Target, a Pseudoalteromonas TnsA endonuclease N-terminal domain-containing protein: MVIIRRKLKHSRVKNLYKFASQKNKATCLVESSLEFDACFHFEYSREIKTFEAQPLVFGYEFNGKVCGYTPDFLITHHKKPQKLIEVKPFSKIANPEFRARFAQKQLVAKEQIGIELILVTDKQIRVYPTLDNLKLLHRYSGFRFLTELQLSIIQLLN

Starting binder, a nanobody: EVQLVESGGGLVQPGGSLRLSCTTSTSVFSFYAVGWYRQAPGKQRELVASIFNNGRPLYADSMKGRFTISRDNARNTVFLEMNNLTTEDTAVYYCNAKSFRSSSFSADYWGQGTQVTVSS

Structure prediction before any mutation:
């Protein structure tokens, strides 16, 4: 299976979010604040080795039409199978068409890509005070050295 | 710039066959689907057949059994074999390639179209 990657460059609309990842040793470009918030969880999870935004594109059929899909993230774990992630506000997932399309995407991901596609919502991402603490850790994680306080915060959250 | 070059159209008698070709200027693997749409005068453009990046084809219901889509990866070319043609198949046939480009926007690329005419 040839994997087609979507490239993001500077946005023709103004809100491209940039997440600097130590784990990935790269900047992760995402398209929503919810995806941006998810990156903090991936970055500081002990189970996750790397994560990649817009990792691939695959086609699927829905109601006789040719459709394309790019998952929001590919998660590589240390000790678990990889996962593809769709990030969606919880308020949007009750829609029957969304559910039907997502089920088809899950089927194609499993059968043709070999990776499970799962849904992650703001109910798992925007959990407080955890998200605030992760953002604080990240604000200081790019320095060449950390203060004693910063190191203590990082240890408490791991 | 992505370019799609179609060939193989023309005039054919009912019951005849044609083979359409579409060559992409970039690798066929740059697209999640490459395929064919057609438009007869006074009608809406409709899907004929498409091939996904994993090699799986999709045919419109009315084309099943008569048309075959295939891909030559080395030549970046998608073929449409059309058999047992009828006057109902007379239309302009357009190559279409689908990708995502910058941001989350799906992009369609279209060829200029090639005329297929089925008449006695």
């Amino acid at each position: 299976m040839v994997i087609i990657r979507r490239k993001l460059k500077h946005s023709r609309v103004k809100n491209l979010y940039k997440f600097a990842s130590q784990k990935n040793k790269a900047t992760c470009l995402v398209e929503s604040s919810l995806e941006f918030d998810a990156c903090f969880h991936f970055e500081y999870s002990r189970e996750i080795k790397t994560f990649e935004a817009q990792p691939l594109v695959f086609g699927y059929e829905f109601n006789g039409k040719v459709c394309g899909y790019t998952p929001d993230f590919l998660i590589t774990h240390h000790k678990k199978p990889q996962k593809l992630i769709e990030v969606k506000p919880f308020s949007k997932i009750a829609n029957p068409e969304f559910r039907a399309r997502f089920a088809q995407k899950q089927l194609v991901a499993k059968e043709q890509i070999g990776i499970e596609l799962i849904l992650v919502t703001d109910k798992q991402i925007r959990v407080y005070p955890t998200l605030d603490n992760l953002k604080l850790l990240h604000r200081y994680s790019g320095f060449r050295f950390l203060t004693e306080l910063q190191l203590s915060i990082i240890q408490l959250l791991n | 710039e992505v370019q799609l070059v179609e060939s193989g159209g023309g005039l054919v008698q009912p019951g005849g066959s044609l083979r359409l070709s579409c060559t992409t200027s970039t690798s066929v693997f740059s697209f999640y689907a490459v395929g064919w749409y057609r438009q007869a005068p006074g009608k809406q453009r409709e899907l004929v057949a498409s091939i996904f990046n994993n090699g799986r084809p999709l045919y419109a219901d009315s084309m099943k059994g008569r048309f075959t889509i295939s891909r030559d990866n080395a030549r970046n070319t998608v073929f449409l074999e059309m058999n047992n043609l009828t006057t109902e198949d007379t239309a302009v046939y357009y190559c279409n390639a689908k990708s995502f480009r910058s941001s989350s926007f799906s992009a369609d690329y279209w060829g200029q179209g090639t005329q297929v005419t089925v008449s006695s």

The site centres on the target's strand residues Gly59 to Glu61 and Val66 to Gly68, with Glu31 and Val57 in loops and Gln112 on a helix. Numbering is sequential along each chain and follows no antibody scheme. All structures and outcomes here are computed, not measured. Each mutant is built from and compared with the best design so far, called the template.

Does the F52N/S103T mutant lose affinity for the target? Yes, a large loss is predicted. In the template, CDR2's Phe52 lies across target Gly59, Tyr60, Glu61 and Val66, while CDR3's Ser103 only grazes the surface. Small, polar asparagine probably covers that patch poorly, but the mutant has no reliable pose to confirm this.

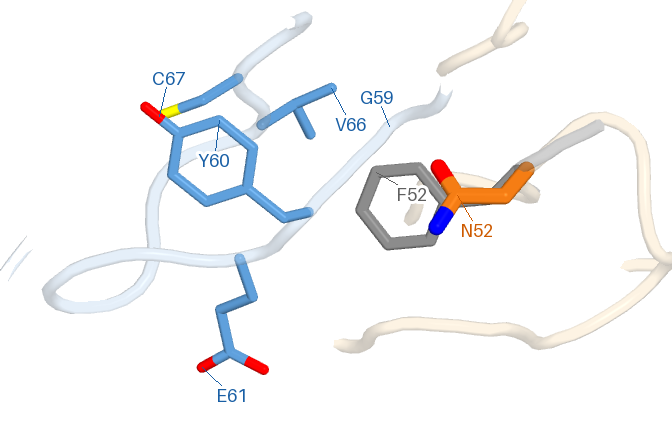
F52N overlaid on the template's pose near target Tyr60, Glu61 and Val66, with the old side chain gray, the new one orange and target residues blue. These views use one predicted model apiece and draw its polar contacts as dashes; the discussion ignores those that don't recur across predictions.

If we make S30L and Y32F, do we lose affinity? Yes, predicted affinity falls sharply. In CDR1, Leu30 loses serine's faint contact with target Ile4, while Phe32 keeps tyrosine's packing on target Val57, Gly59, Cys67 and Gly68. The binder shifts and its Phe105 leaves target Arg12, but these changes hardly explain so large a drop.

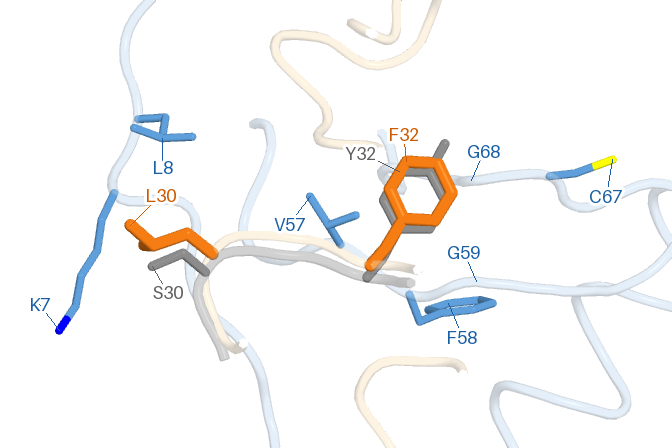
Y32F and S30L, with target Val57, Gly59, Cys67 and Gly68.

Do F100K and F105Q leave binding unchanged? No, predicted binding goes up, and this mutant becomes the template. In CDR3, Lys100 keeps phenylalanine's contacts with target Gly68 and Tyr69 but releases Arg6 and Val57, and Gln105 gives up target Arg12. In the shifted pose, binder Ser102 hydrogen-bonds to target Glu31, and binder Asn53 takes over Asn54's bond to target Gln112. The gain may come from this repositioning.

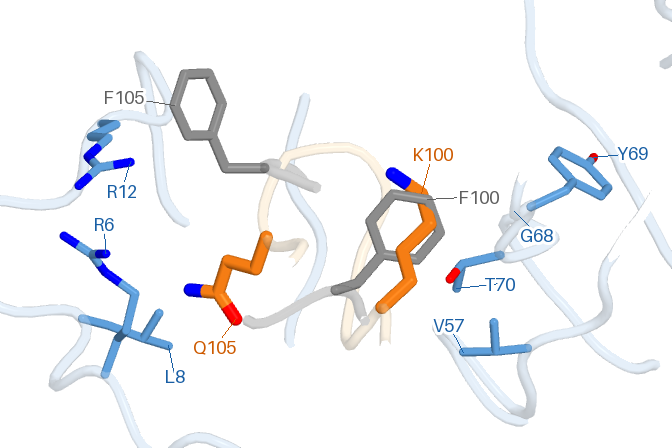
F100K and F105Q, with target Arg6, Arg12, Gly68 and Tyr69.

How does the S27A/Y32T/S103G mutant compare with the template in affinity? It is predicted to fall far short, and cannot be placed confidently. Binder Ser27 has no stable contact to lose, but Tyr32 covers the target's strands and hydrogen-bonds to the Gly68 backbone, and binder Ser103 bonds to target Glu31. Threonine's short reach and glycine's missing hydroxyl could both contribute.

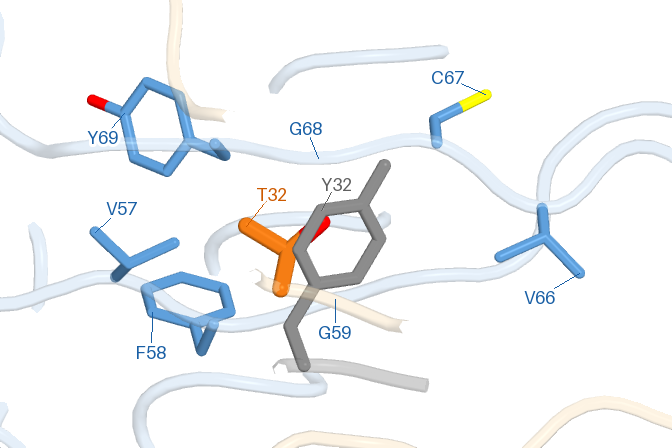
Y32T, with target Val57, Gly59, Cys67 and Gly68.

If F52H and S102W were made, would binding suffer? Yes, modelled binding would suffer greatly, with no dependable pose. Histidine puts a more polar ring where binder Phe52 meets target Gly59, Tyr60 and Val66. Bulky tryptophan replaces a serine bonded to target Glu31, so either change could be responsible.

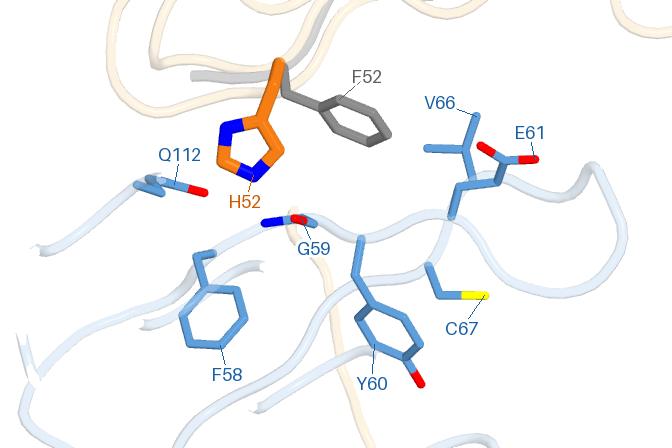
F52H overlaid on the template's pose, with target Gly59, Tyr60 and Val66.

Do Y32F, F52Y and S102D push affinity up or down? Far down, in the prediction, and the pose is uncertain. Phe32 lacks the hydroxyl that probably bonds to target Gly68, while Tyr52 adds one over the strands. Asp102 puts a negative charge where serine bonds to target Glu31, which suggests repulsion.

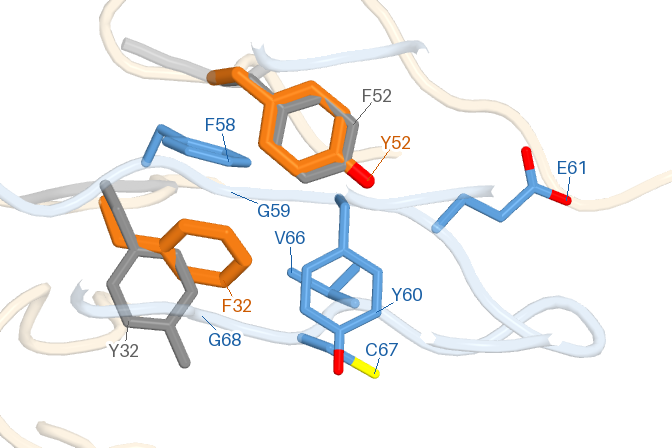
Y32F and F52Y overlaid on the template's pose, with target Gly59, Val66 and Gly68.

Does the F52Y/A107F mutant lose affinity? Yes, computed affinity drops. Binder Tyr52 retains phenylalanine's packing and adds hydrogen bonds to target Glu61 and the Tyr60 backbone, while position 107 in CDR3 stays out of steady contact. Binder Arg56 gains a salt bridge to Glu61, but Tyr32 loses target Gly59. The new polar contacts may not repay the cost of shedding water and disturbing the packing.

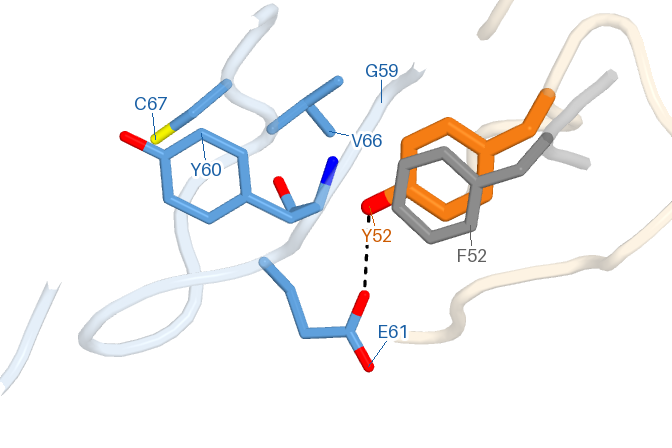
F52Y, with target Gly59, Tyr60, Glu61 and Val66.

If we make S30F and S103Y, do we lose affinity? Yes, a steep fall is expected. Binder position 30 has no stable contact before or after. Tyr103 reaches target Leu16 and Leu29, but the hydrogen bonds from binder Ser102 and Ser103 to target Glu31 both disappear. Leaving that carboxylate without either partner may outweigh the new packing.

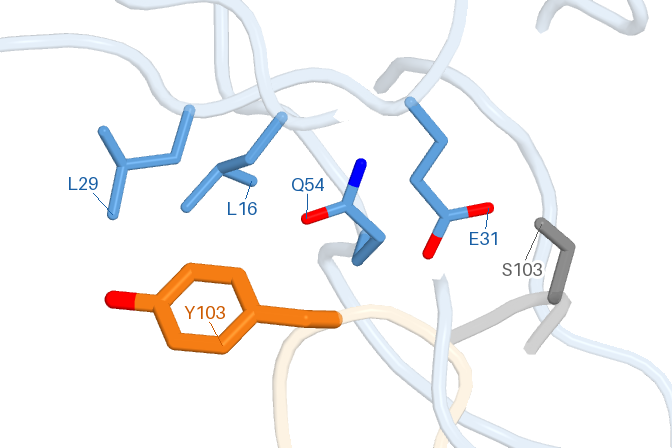
S103Y with the template overlaid on the new pose, near target Leu16, Leu29 and Glu31.

Do N54L and R101I leave binding unchanged? Yes, predicted binding is about the same, and the template stays. In CDR2, Leu54 extends asparagine's contact with target Gln112 to the hydrophobic Phe58 and Ile113. Ile101 drops arginine's marginal contacts, and binder Lys100 and Ser102 lose target Tyr69 and Glu31, respectively. Gains and losses may cancel.

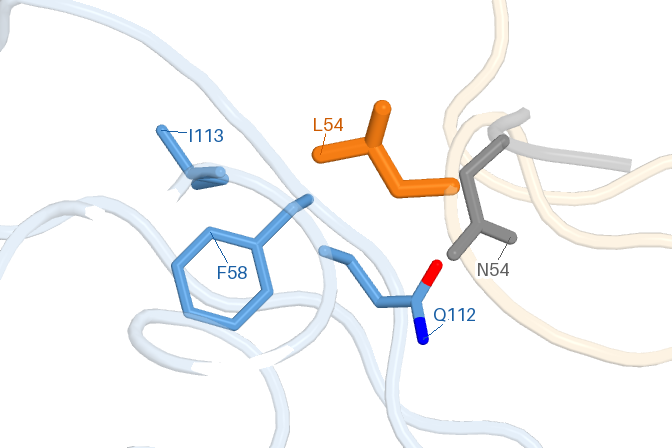
N54L, with target Phe58, Gln112 and Ile113.

How does the F52H/R56Y mutant compare with the template? Its predicted affinity is far lower, and no convincing pose emerges. Binder Arg56 only brushes target Val108 and Glu111, so losing Phe52's hydrophobic cover of the strands seems the likelier cause, although the two substitutions are not separated.

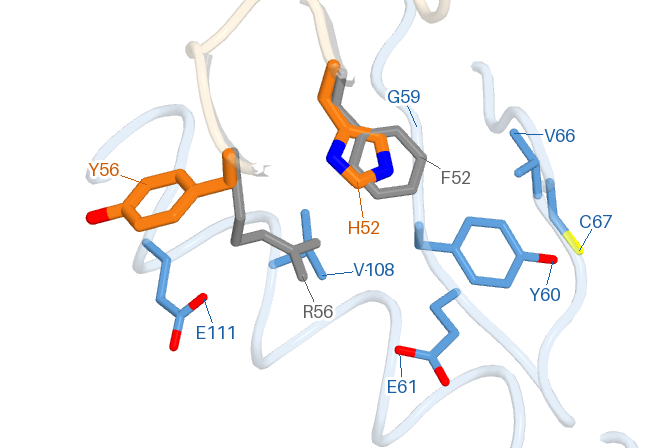
F52H and R56Y overlaid on the template's pose, with target Tyr60, Val66, Val108 and Glu111.

If S99P, K100Y and Y109A were made, would binding suffer? Yes, severely, according to the prediction. Of these CDR3 residues, only Lys100 rests firmly on the target, at Gly68 and Tyr69. Proline's rigidity or the loss of Tyr109's ring might reshape the loop, but there is no trustworthy pose to check.

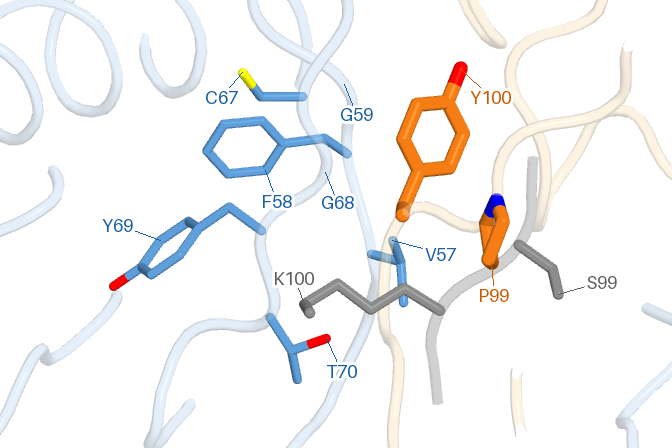
K100Y and S99P overlaid on the template's pose, with target Val57, Gly68 and Tyr69.

Do K98M, S104Y and A107F push affinity up or down? Neither, the prediction suggests, so none is carried forward. In CDR3, Met98 touches target Val66 as lysine does, hinting that this contact needs no charge. Tyr104 turns a slight contact with target Glu31 into packing, and Phe107 newly reaches target Leu8 and His10. Losing binder Ser103's bond to Glu31 may offset these additions.

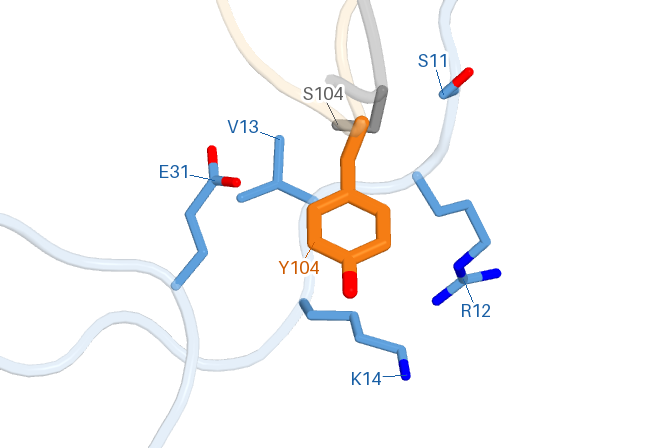
S104Y, with target Val13 and Glu31.

Does the F29Y/N54L/A107V mutant lose affinity? No, it gains predicted affinity and becomes the template. Binder Leu54 again adds target Phe58 and Ile113 to its Gln112 contact, while positions 29 and 107 remain without stable contacts. The pose shifts, with binder Asn53 bonding to the target's Gly59 backbone instead of Gln112, and binder Arg56 settling against Gln112. Leucine plausibly suits this greasy patch, but it brings no net gain alongside R101I, so it cannot take sole credit.

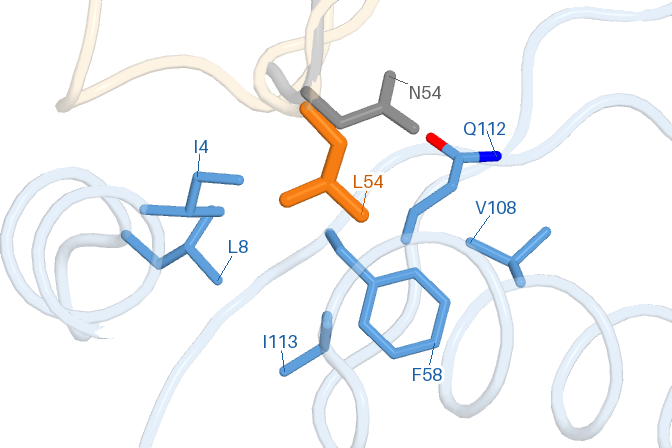
N54L with the previous template overlaid on the new pose, near target Phe58, Gln112 and Ile113.

If we make Y29E, Y32E and K100W, do we lose affinity? Yes, modelled affinity falls a long way. Binder position 29 still lacks a steady contact, and Trp100 meets target Val57 and Gly68 as lysine does. Glu32 keeps only Val57 from tyrosine's broad footprint, and binder Phe52 loses target Tyr60 and Glu61. A carboxylate seems a poor replacement for a ring on this uncharged surface.

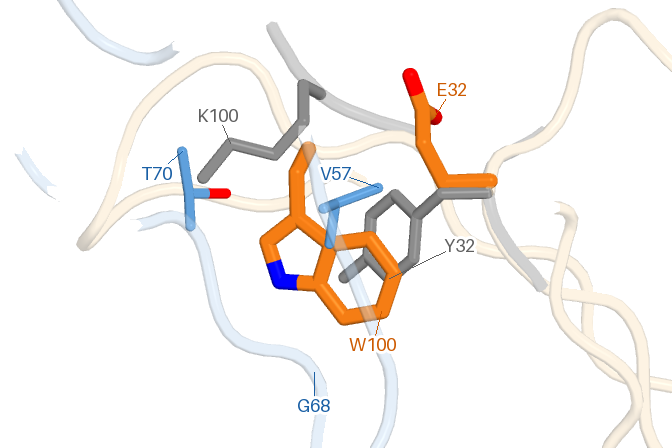
K100W and Y32E with the template overlaid on the new pose, near target Val57, Gly68 and Thr70.

Do Y32F, F52V and S102N leave binding unchanged? No, predicted binding goes down. Phe32 preserves tyrosine's packing, and Asn102 trades a faint contact with target Glu31 for Ser11. Val52 keeps target Gly59 and Val66 but loses Tyr60 and Glu61, probably because it is too short. As the binder shifts, its Leu47 and Leu54 also lose target Val66 and Phe58, respectively.

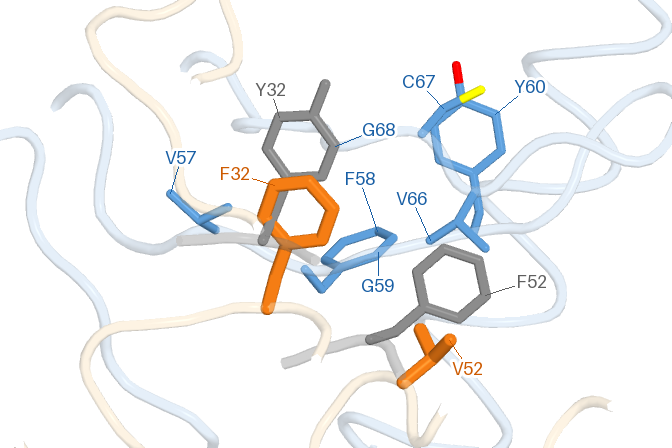
Y32F and F52V, with target Gly59, Tyr60, Val66 and Gly68.

How does the Y29H/Y32L mutant compare with the template? It falls far short in computed affinity. His29 gains a contact with target Val2, but Leu32 loses tyrosine's hold on target Val57 and Cys67. The pose moves, and binder Asn53 loses its bond to target Gly59. Hydrophobicity alone appears not to replace a broad, flat ring.

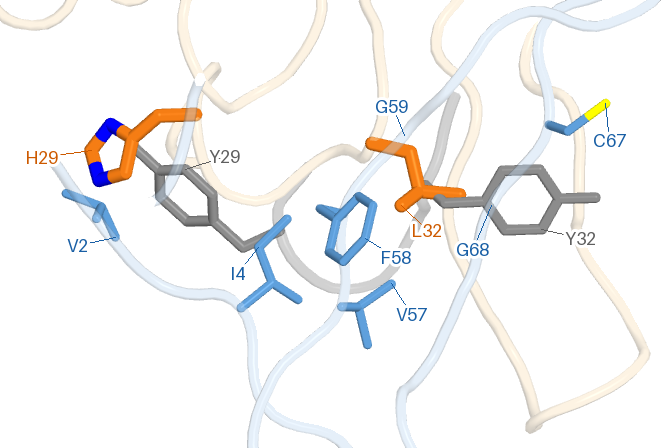
Y32L and Y29H, with target Val2, Val57, Gly59 and Cys67.

If F52V, R56T and L58Q were made, would binding suffer? Yes, it is expected to suffer badly. All three CDR2 positions lose packing: Val52 misses target Tyr60 and Glu61, Thr56 leaves target Gln112, and Gln58 only skims Glu61. The binder shifts, and the accumulated losses probably explain the drop.

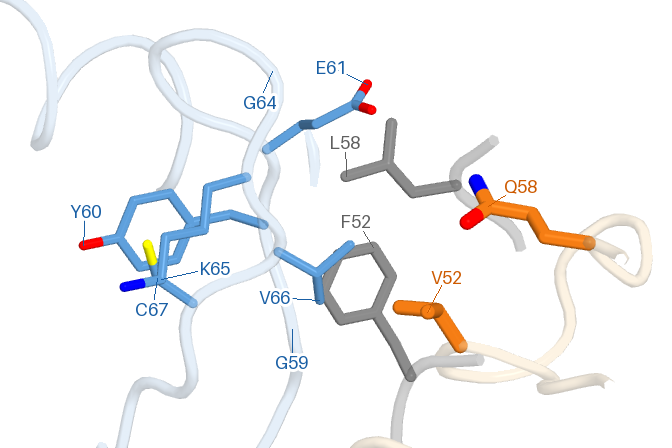
F52V and L58Q, with target Tyr60, Glu61 and Val66.

Do F52L, L58K and R101D push affinity up or down? Sharply down, by prediction, with no reliable pose. Leu52 removes the ring over the strands, Lys58 replaces a leucine resting on target Glu61, and Asp101 reverses a charge that has no steady target partner. Any attraction between lysine and Glu61 seems insufficient to compensate.

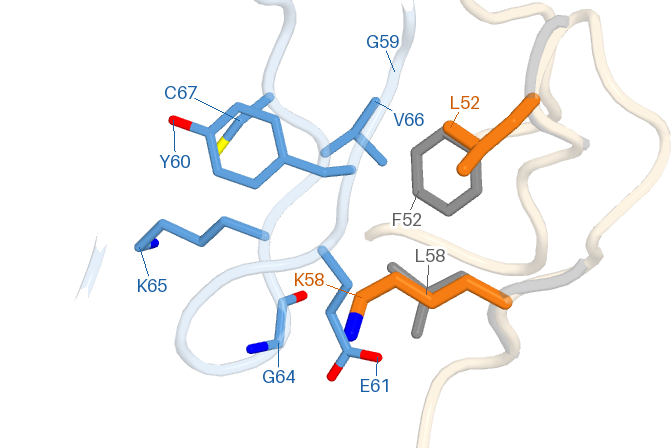
F52L and L58K overlaid on the template's pose, with target Tyr60, Glu61 and Val66.

The best design overall carries F29Y, N54L, F100K, F105Q and A107V. Its interface is modelled confidently, and it is predicted to bind far better than the starting nanobody.

Its sequence: EVQLVESGGGLVQPGGSLRLSCTTSTSVYSFYAVGWYRQAPGKQRELVASIFNLGRPLYADSMKGRFTISRDNARNTVFLEMNNLTTEDTAVYYCNAKSKRSSSQSVDYWGQGTQVTVSS

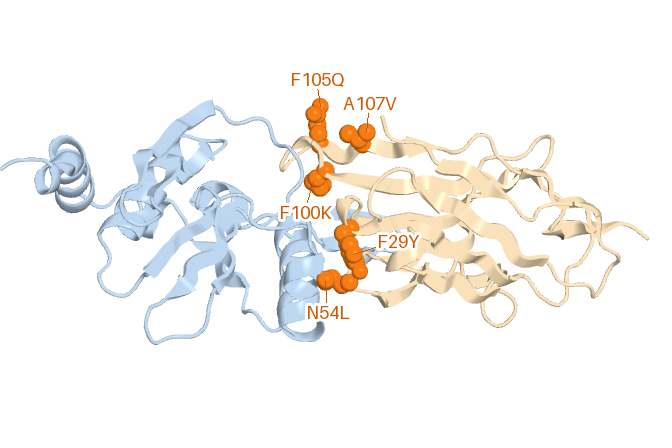
The final complex, with the target pale blue, the binder pale orange and side chains that differ from the start as orange spheres.

The predictions favor a binder that lays two aromatic rings on the target's strands, where glycines probably leave room for flat side chains. Tyr32 covers target Val57 to Gly59, Cys67 and Gly68, and Phe52 covers target Gly59 to Glu61 and Val66. Every mutant that alters either ring fares worse, even with a conservative replacement, although each also carries other substitutions.

Around this core, the favored binder has Asn53 bonding to the target's backbone, a hydrophobic Leu54 against target Phe58 and Ile113, and a small hydrogen-bond donor such as Ser103 facing target Glu31. Binder Leu47, in the framework, and a long side chain at 98 cover target Val66, while Leu58 meets target Glu61 and Lys100 meets target Val57 and Gly68. The predictions argue against smaller or more polar residues at binder positions 32 and 52, against stripping target Glu31 of its serine partners, and against assuming that extra contacts mean tighter binding.